The surface that this nanobody covered on dTTP/UTP pyrophosphatase from Clostridium tetani spanned a helical face, an acidic loop and a patch of strands, mixing charged side chains with hydrophobic ones. Structures and changes in binding alike were predicted by computation, and none was checked by experiment.

Target sequence: MNFILASSSERRKELLKRIVENFEVIPSDYDEKEVAFNGNCSEYVMELSKGKALNVASKLKRDSGIIIASDTIVYFNGEVLGKPSSKEHAYEMLKSLSGEVHEVYSGIVIYDLSSKKIKADYSCSKVKFSNLDDKMIREYIKTGEPMDKAGSYGIQGYGGIFVEKIHGCYYNIVGLPINKLYFLLKEMGVNL

Starting nanobody sequence: QVQLQESGGGLVQPGGSLRLSCTASESIDIFASMGWYRQISGKERELVARIRILLGITDYSDSVKGRFTITRDNTKNTVYLQMNSLKRGDTAVYYCNALAYDGPKPRNIWGQGTQVTVSS

Structure prediction before any mutation:
């Protein structure tokens, strides 16, 4: 069984290794602007994940294999928070999240190239930040860790000090909800 | 290459009903959406109804809401448009459409069209 991860994320590579020993990494070049956000976070992340999986499938032109794709958003105050465009943008995001509860959604899609069938699911976790002072935020930004992460933080790394409490799956917050992924693979009859 | 085959068009009296079918040559799971557009003579194609394949969410133009219903059968790779209470203004060529993910941007795949004529 050939597995393909449709992501360049180092976090997702590391997490997937806990389920699948061997897989190829083939990044998607899917344009995420093609999926409009209509206020439904679970639908949004599942549709983004599907687009990534199918984009990679079109590049591979293979008759068999299992493509795994995921997408993760931070949702706060009616808005999807993406990756920061600058260090100043990262500061503004972290300041807005300080002392607040935000939601993290990840979608997952499994695409079976031989049957052309798709399974999708999502996970949602709530994350409470402690009150953050300016020094904490600025020192964190100096690490460079925020720049490739939705909401400008990574719970797995130095950003873990911001997180007072979570409700839901930790791995969802990291970027791949491996519990849901494992059982979704079993539903498809994939032997692990 | 994925192909879309429409059927079910024809001539009908005002107030009548028709059911259009669109069958894909592959699993419809691979599309973002499928649906129906129509082209009234002398005008651009306009959306009639659309279904997003993953979650089954439907979308209708205002002119057909309550009269037309889009449904799908994934096991037959087919999408249906039930058209009730047809009006003369519904006369058009109806095109099946699928939005496919086969590059950096989704692209539209079109059927060849089927004529619906509402006339007494």
């Amino acid at each position: 069984m050939n597995f393909i991860l449709a992501s360049s994320s180092e976090r997702r590579k590391e997490l997937l290794k806990r389920i699948v020993e061997n897989f190829e990494v083939i990044p998607s070049d899917y344009d995420e602007k093609e999926v409009a956000f209509n206020g439904n976070c679970s639908e949004y992340v599942m549709e983004l994940s599907k687009g990534k999986a199918l984009n990679v499938a079109s590049k591979l032109k293979r008759d068999s294999g299992i493509i795994i794709a995921s997408d993760t958003i931070v949702y706060f105050n009616g808005e999807v928070l993406g990756k920061p465009s600058s260090k100043e943008h990262a500061y503004e995001m972290l300041k807005s999240l300080s002392g607040e509860v935000h939601e993290v959604y990840s979608g997952i899609v499994i695409y079976d190239l031989s049957s052309k069938k798709i399974k999708a699911d999502y996970s949602c976790s709530k994350v409470k930040f402690s009150n953050l002072d300016d020094k904490m935020i600025r020192e964190y930004i100096k690490t460079g860790e925020p720049m490739d992460k939705a909401g400008s933080y990574g719970i797995q790394g130095y950003g873990g000090i911001f997180v007072e409490k979570i409700h839901g799956c930790y791995y969802n917050i990291v970027g791949l909800p491996i519990n849901k992924l494992y059982f979704l693979l079993k539903e498809m009859g994939v032997n692990l | 290459q994925v192909q879309l085959q429409e059927s079910g068009g024809g001539l009908v009296q005002p107030g009548g009903s028709l059911r259009l079918s669109c069958t894909a040559s592959e699993s419809i799971d691979i599309f973002a959406s499928m649906g129906w557009y129509r082209q009234i003579s002398g005008k651009e194609r306009e959306l009639v109804a659309r279904i997003r394949i993953l979650l089954g969410i439907t979308d209708y133009s205002d002119s057909v809401k309550g009269r037309f219903t889009i449904t799908r059968d994934n096991t037959k790779n087919t999408v249906y448009l039930q058209m009730n209470s047809l009006k003369r203004g519904d006369t058009a060529v109806y095109y099946c459409n699928a939005l496919a993910y086969d590059g950096p941007k989704p692209r539209n795949i079109w059927g060849q069209g089927t004529q619906v004529t509402v006339s007494s």

Residues were numbered sequentially along each chain, without an antibody numbering scheme. The binder's CDR1 lay against the strands and helical face, CDR2 sat around target Glu43 to Lys50, and CDR3 reached from the helical face to the acidic loop. Each mutant was made from the running best, initially the starting design, and compared with it.

The first mutant, L54R, changed the binder's CDR2 leucine that packed against target Met46, Glu47, Lys50 and Ala120. It was inferior by the score and was dropped. No reliable pose emerged, but arginine plausibly brought unwanted length and charge to a largely greasy contact beside a lysine.

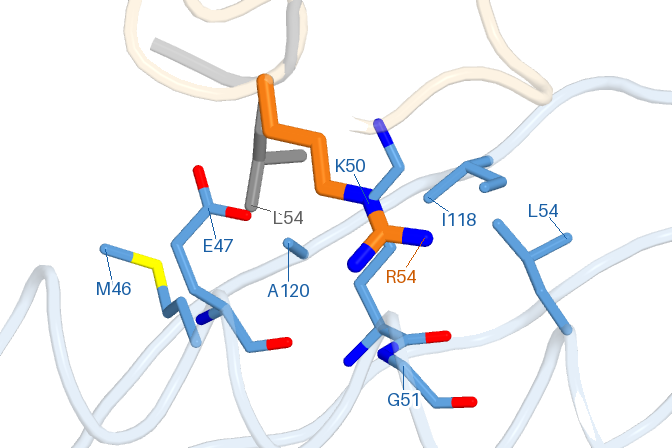
L54R overlaid on the earlier pose near target Met46, Glu47, Lys50 and Ala120, with the old side chain gray, the new one orange and target residues blue. These views use one predicted model apiece and draw its polar contacts as dashes; the discussion ignores those that don't recur across predictions.

L54E gave the same binder position a negative charge. This mutant was expected to be a much weaker binder, and its placement was also uncertain. Although target Lys50 offered a possible partner, burying a carboxylate beside target Met46 and Glu47 probably cost more than it could return.

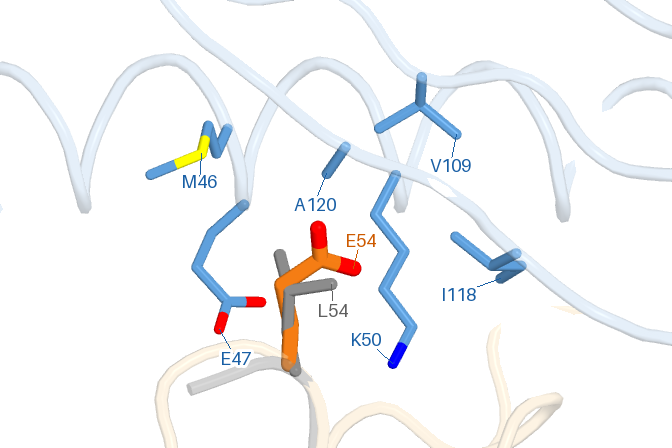
L54E overlaid on the earlier pose near target Met46, Glu47 and Lys50.

S27K and I53W came together. Binder Ser27 in CDR1 had packed against target Lys116 and hydrogen-bonded to its backbone, while Ile53 in CDR2 only grazed target Lys50. The pair was far inferior by the score, with no dependable pose. Charge repulsion or the bulk of tryptophan could have been responsible.

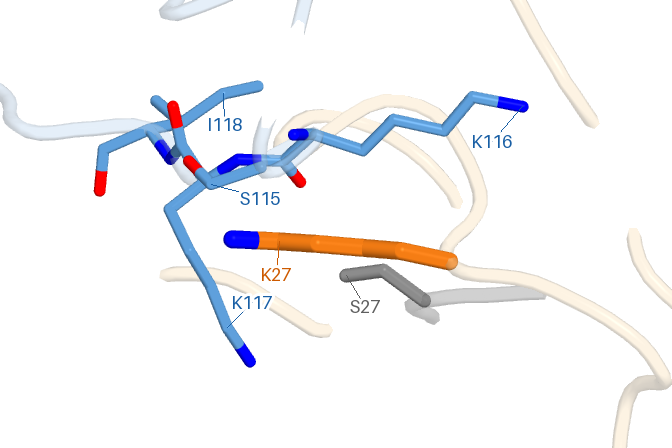
S27K overlaid on the earlier pose beside target Lys116 and Lys117.

S27A removed just the hydroxyl from that serine beside target Lys116. The mutant was expected to bind more weakly and could not be placed with confidence. A small polar side chain seemed useful here in the starting design, perhaps for engaging the target's backbone.

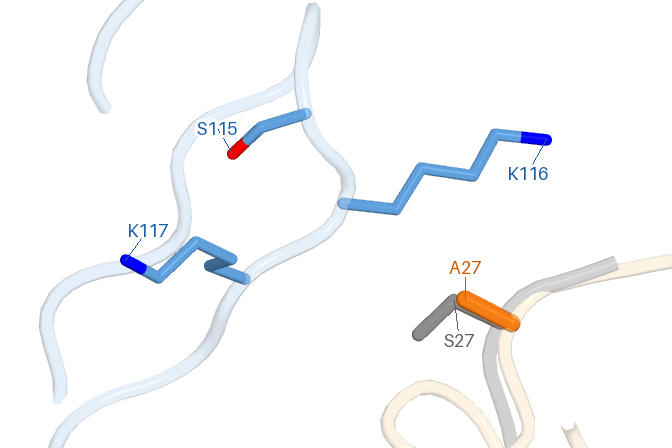
S27A beside target Ser115, Lys116 and Lys117.

D102N neutralized a CDR3 aspartate that only brushed target Ser58. The score was essentially unchanged, and the running best stayed. Asparagine made the same glancing contact, suggesting that this peripheral charge mattered little.

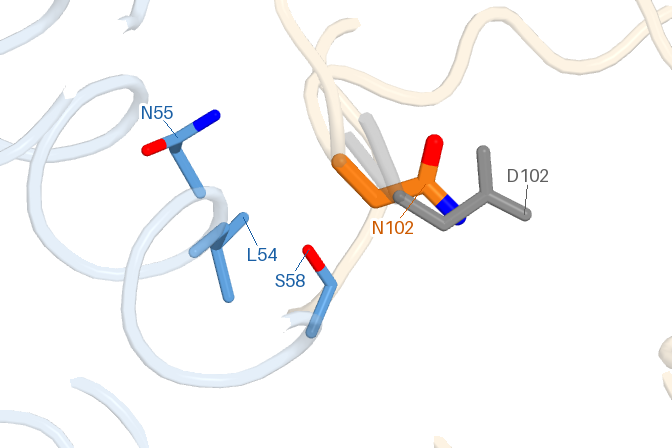
D102N near target Asn55 and Ser58.

L54F put an aromatic ring in place of the binder leucine lying against target Met46 and Lys50. By the score it was far inferior, and it had no trustworthy pose. Hydrophobicity alone was apparently insufficient, since a broad, rigid ring may not have fitted where leucine did.

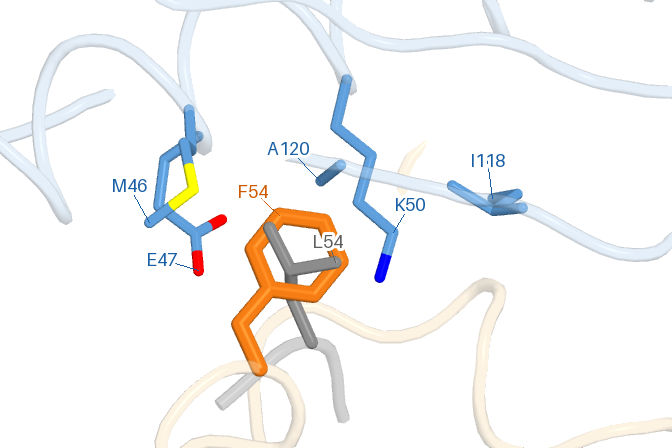
L54F among target Met46, Glu47, Lys50 and Ala120.

The next mutant combined D29E and G103L. Binder Asp29 in CDR1 had packed against target Lys117, hydrogen-bonded to the backbone of target Ile118, and used its own backbone to bond to target Lys50. The backbone of binder Gly103 in CDR3 had bonded to target Asn55. Much weaker binding was expected, and no convincing pose was found. The longer acid may have overshot its partner, or leucine may have strained the loop.

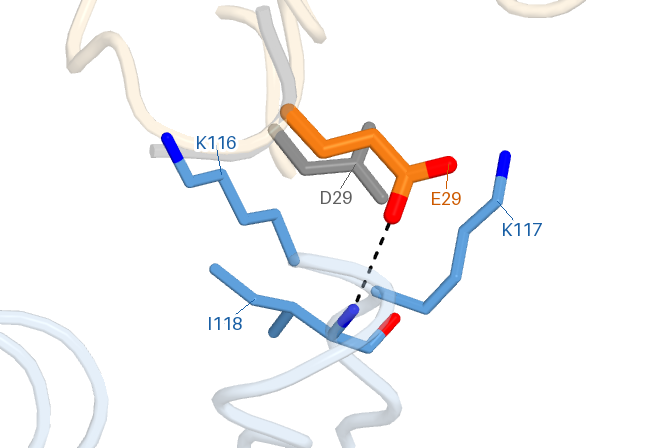
D29E beside target Lys116, Lys117 and Ile118.

A32K lengthened a CDR1 alanine that had scarcely reached target Lys50. This mutant was superior by the score and became the running best. Binder Lys32 hydrogen-bonded to the backbone of target Glu34, and binder Tyr101 gained a hydrogen bond to target Glu47, although binder Leu54 lost touch with target Ala120. Lysine probably helped by spanning a gap and bringing positive charge to an acidic neighborhood.

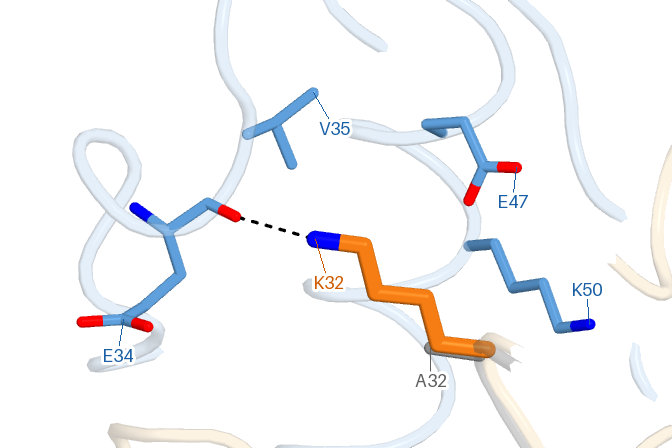
A32K near target Glu34, Val35, Glu47 and Lys50.

L55P and P106A changed a CDR2 leucine resting on target Glu43 and Met46 and a CDR3 proline resting on target Glu34. The mutant was expected to be a weaker binder and was set aside. Pro55 kept only the Glu43 contact, Ala106 hardly reached Glu34, and binder Ser27 and Asp29 lost contacts with the strands. Binder Lys105 gained salt bridges to target Asp31 and Glu34, which apparently could not offset those losses.

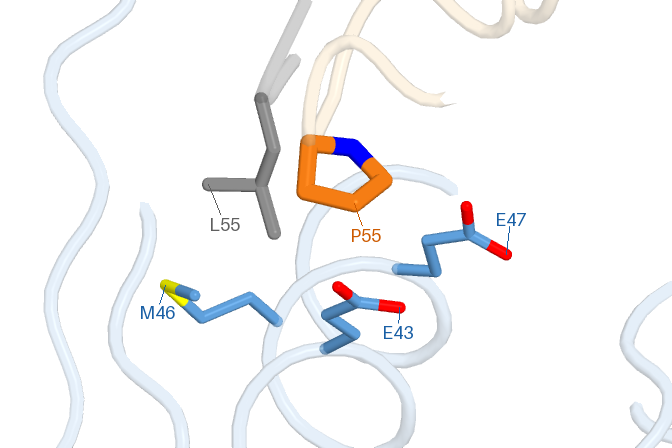
L55P near target Glu43, Met46 and Glu47.

S27P, L54M and P104Y altered all three CDRs: the serine bonded to target Lys116, the leucine against the helical face, and a proline sharing a backbone-to-backbone hydrogen bond with target Asp31. The combination was inferior by the score. Binder Met54 kept leucine's contacts and added target Ala120, but Pro27 and Tyr104 lost their predecessors' hydrogen bonds, and the tyrosine merely skimmed the surface. Those losses were plausible causes, leaving methionine's own effect unresolved.

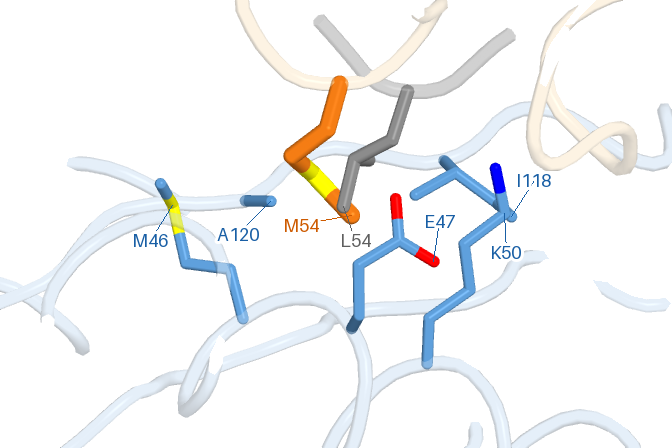
L54M among target Met46, Glu47, Lys50 and Ala120.

D29F placed a ring at the binder aspartate that contacted target Lys50, Lys117 and Ile118. On its own, this mutation was expected to give a much weaker binder, and the pose became uncertain. Phenylalanine has no side-chain group to bond with the Ile118 backbone, and it probably also crowded a site suited to a short acid.

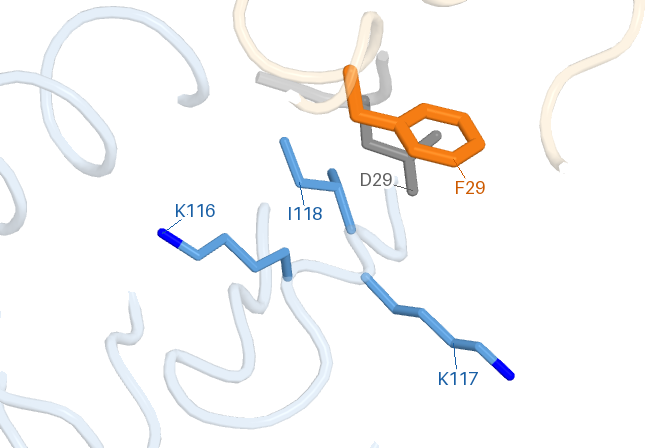
D29F beside target Lys116, Lys117 and Ile118.

I30L, P104R and P106T were tried together. Binder Ile30 had packed against target Tyr111 and Lys116, while the two prolines met target Asp31 and Glu34. Stronger binding was expected, and all three mutations entered the running best. Binder Leu30 packed against target Tyr111 and Ile118. Arg104 kept the backbone bond to target Asp31 and added packing, a salt bridge and a hydrogen bond with target Asp29. Thr106 hydrogen-bonded to target Glu34 through both backbone and side chain, and binder Lys105 formed salt bridges to target Asp31 and Glu34. This polar network around the acidic loop seemingly outweighed the bonds that binder Glu26 and Ser27 lost to target Lys116, though no single mutation could be credited.

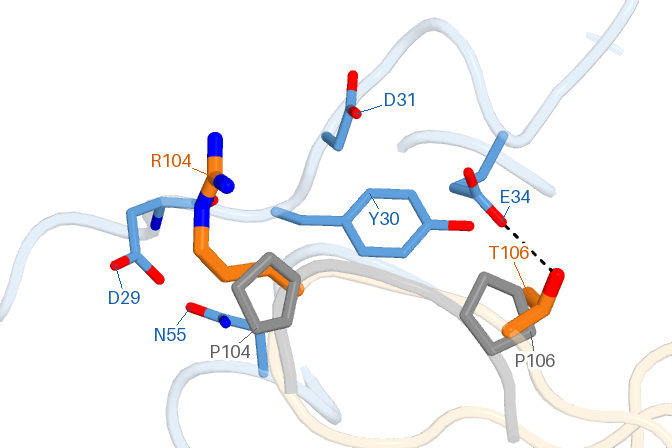
P104R and P106T against target Asp29, Tyr30, Asp31 and Glu34.

Another triple mutant carried F31E, R52A and G103D. Binder Phe31 and Gly103 had bonded through their backbones to target Lys50 and Asn55, respectively, and Arg52 in CDR2 had formed a salt bridge with target Glu43. The score rated it far inferior, and no reliable pose remained. Removing a positive charge while adding two negative ones probably suited this acid-rich surface poorly.

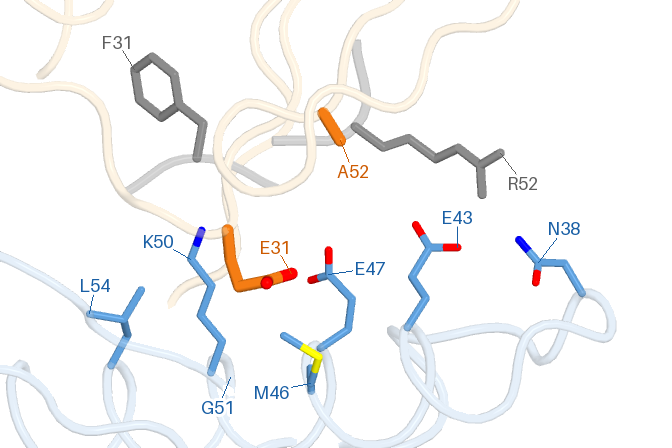
F31E and R52A overlaid on the earlier pose near target Glu43, Glu47 and Lys50.

S33V and L55F replaced a CDR1 serine with no persistent target contact and the CDR2 leucine on target Glu43 and Met46. Superior by the score, this mutant became the running best. Binder Phe55 extended its packing to target Glu47, while Val33 still made no steady contact. Binder Ser27 and Asp29 regained hydrogen bonds to the strand backbone, though Leu30 left target Ile118. The ring's wider coverage was a likely benefit, but valine could have contributed by shaping CDR1.

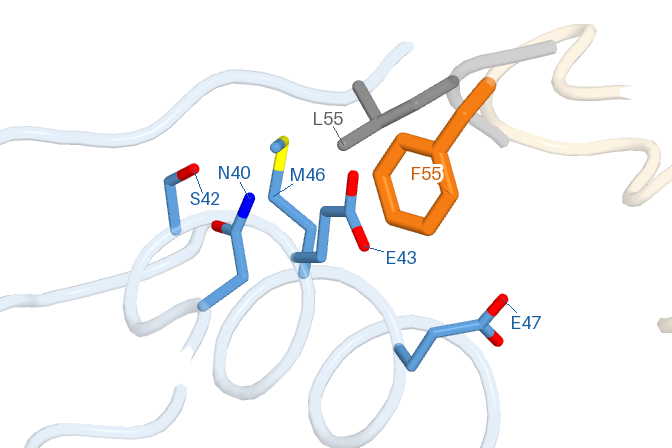
L55F against target Glu43, Met46 and Glu47.

D29I, I57T and R104K changed the binder aspartate bonded to target Ile118, a CDR2 isoleucine grazing target Glu43, and the arginine on target Asp29. The mutant was expected to be a far weaker binder and was discarded. Binder Ile29 kept only the backbone bond to target Lys50, Ser27 lost target Lys116, and Thr57 made no lasting contact. Lys104 formed a salt bridge with target Asp29 but lacked arginine's bond to its backbone. Given D29F, losing the binder's aspartate was the leading suspect.

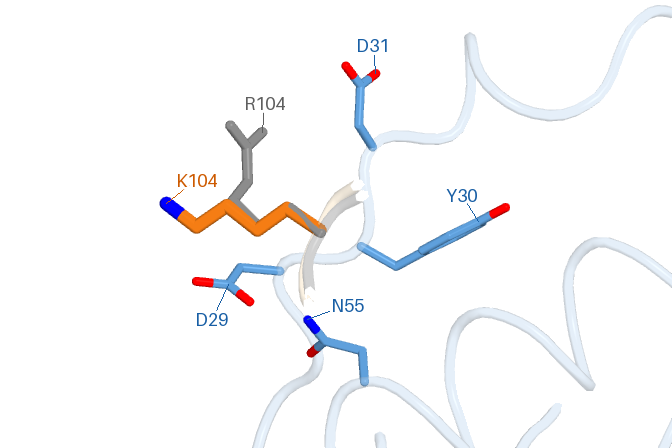
R104K near target Asp29, Tyr30 and Asp31.

L30R and F31H altered neighbors in CDR1, where Leu30 packed against target Leu54 and Tyr111 and the Phe31 backbone bonded to target Lys50. This pair was far inferior by the score. Arg30 still touched target Leu54 and hydrogen-bonded to Tyr111, and His31 preserved the backbone bond, but binder Ser27 and Asp29 lost their hydrogen bonds to the strands. A charge on this hydrophobic patch, or the altered neighboring ring, may have shifted CDR1.

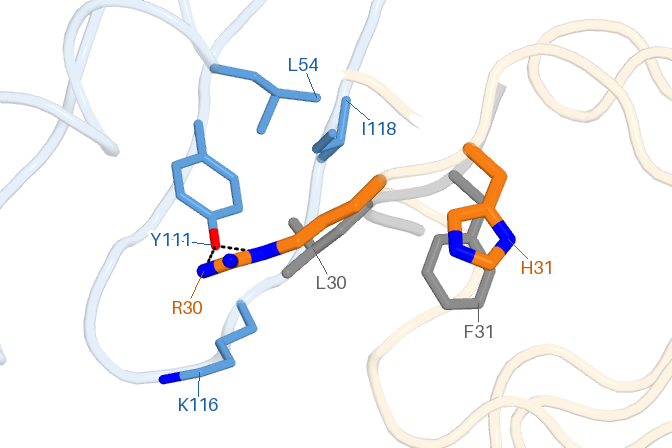
L30R and F31H near target Leu54, Tyr111, Lys116 and Ile118.

L30F, K32R and D102E enlarged that same leucine, the binder lysine contacting target Glu34 and Glu47, and a CDR3 aspartate with no steady partner. The expected result was a much weaker binder. Phe30 added packing against target Lys116 and Ile118, Arg32 added target Val35, and Glu102 remained unengaged. Yet binder Ser27 and Asp29 again lost their bonds to the strands, suggesting that extra bulk had displaced CDR1 despite the wider contact.

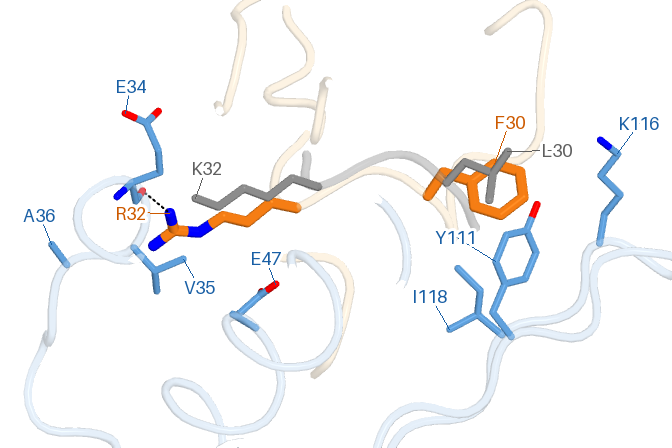
L30F and K32R near target Glu34, Val35, Glu47, Tyr111 and Ile118.

The best design overall carried I30L, A32K, S33V, L55F, P104R and P106T. It was far superior to the starting design by the score, with a confidently predicted interface.

Final nanobody sequence: QVQLQESGGGLVQPGGSLRLSCTASESIDLFKVMGWYRQISGKERELVARIRILFGITDYSDSVKGRFTITRDNTKNTVYLQMNSLKRGDTAVYYCNALAYDGRKTRNIWGQGTQVTVSS

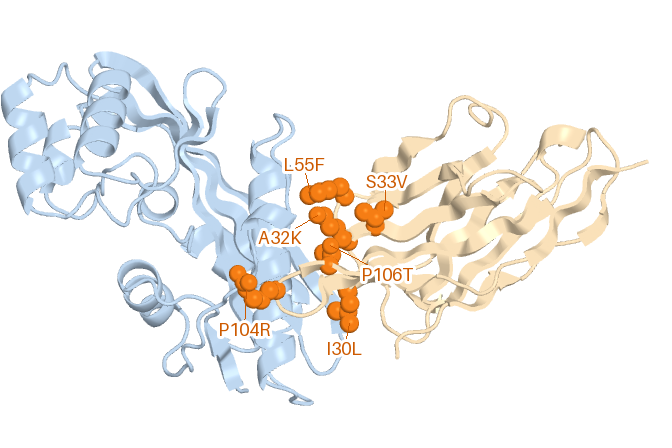
The whole final complex, with the target pale blue, the binder pale orange and the side chains that differ from the start as orange spheres.

Along the strands, the predictions favored small polar side chains at binder Ser27 and Asp29, bonding to the backbone of target Lys116 and Ile118, with a medium-sized aliphatic residue at position 30 against target Tyr111. On the helical face they favored leucine at binder position 54 and accommodated phenylalanine at 55, both covering target Met46 and Glu47. Binder Arg52 paired with target Glu43, Tyr101 packed against target Tyr30, Lys50 and Leu54, and the Gly103 backbone bonded to target Asn55. Toward the acidic loop, they favored positive charges and hydrogen-bond donors, supplied by binder Lys32, Arg104, Lys105 and Thr106.

The predictions argued against a charge or a ring at binder position 54 and against replacing binder Asp29. On evidence from combined mutations only, they also discouraged extra bulk or charge at position 30, added acids facing the target, and the loss of Gly103. Added contacts were no guarantee of better predicted binding, especially when they came at the expense of CDR1's hydrogen bonds to the strands.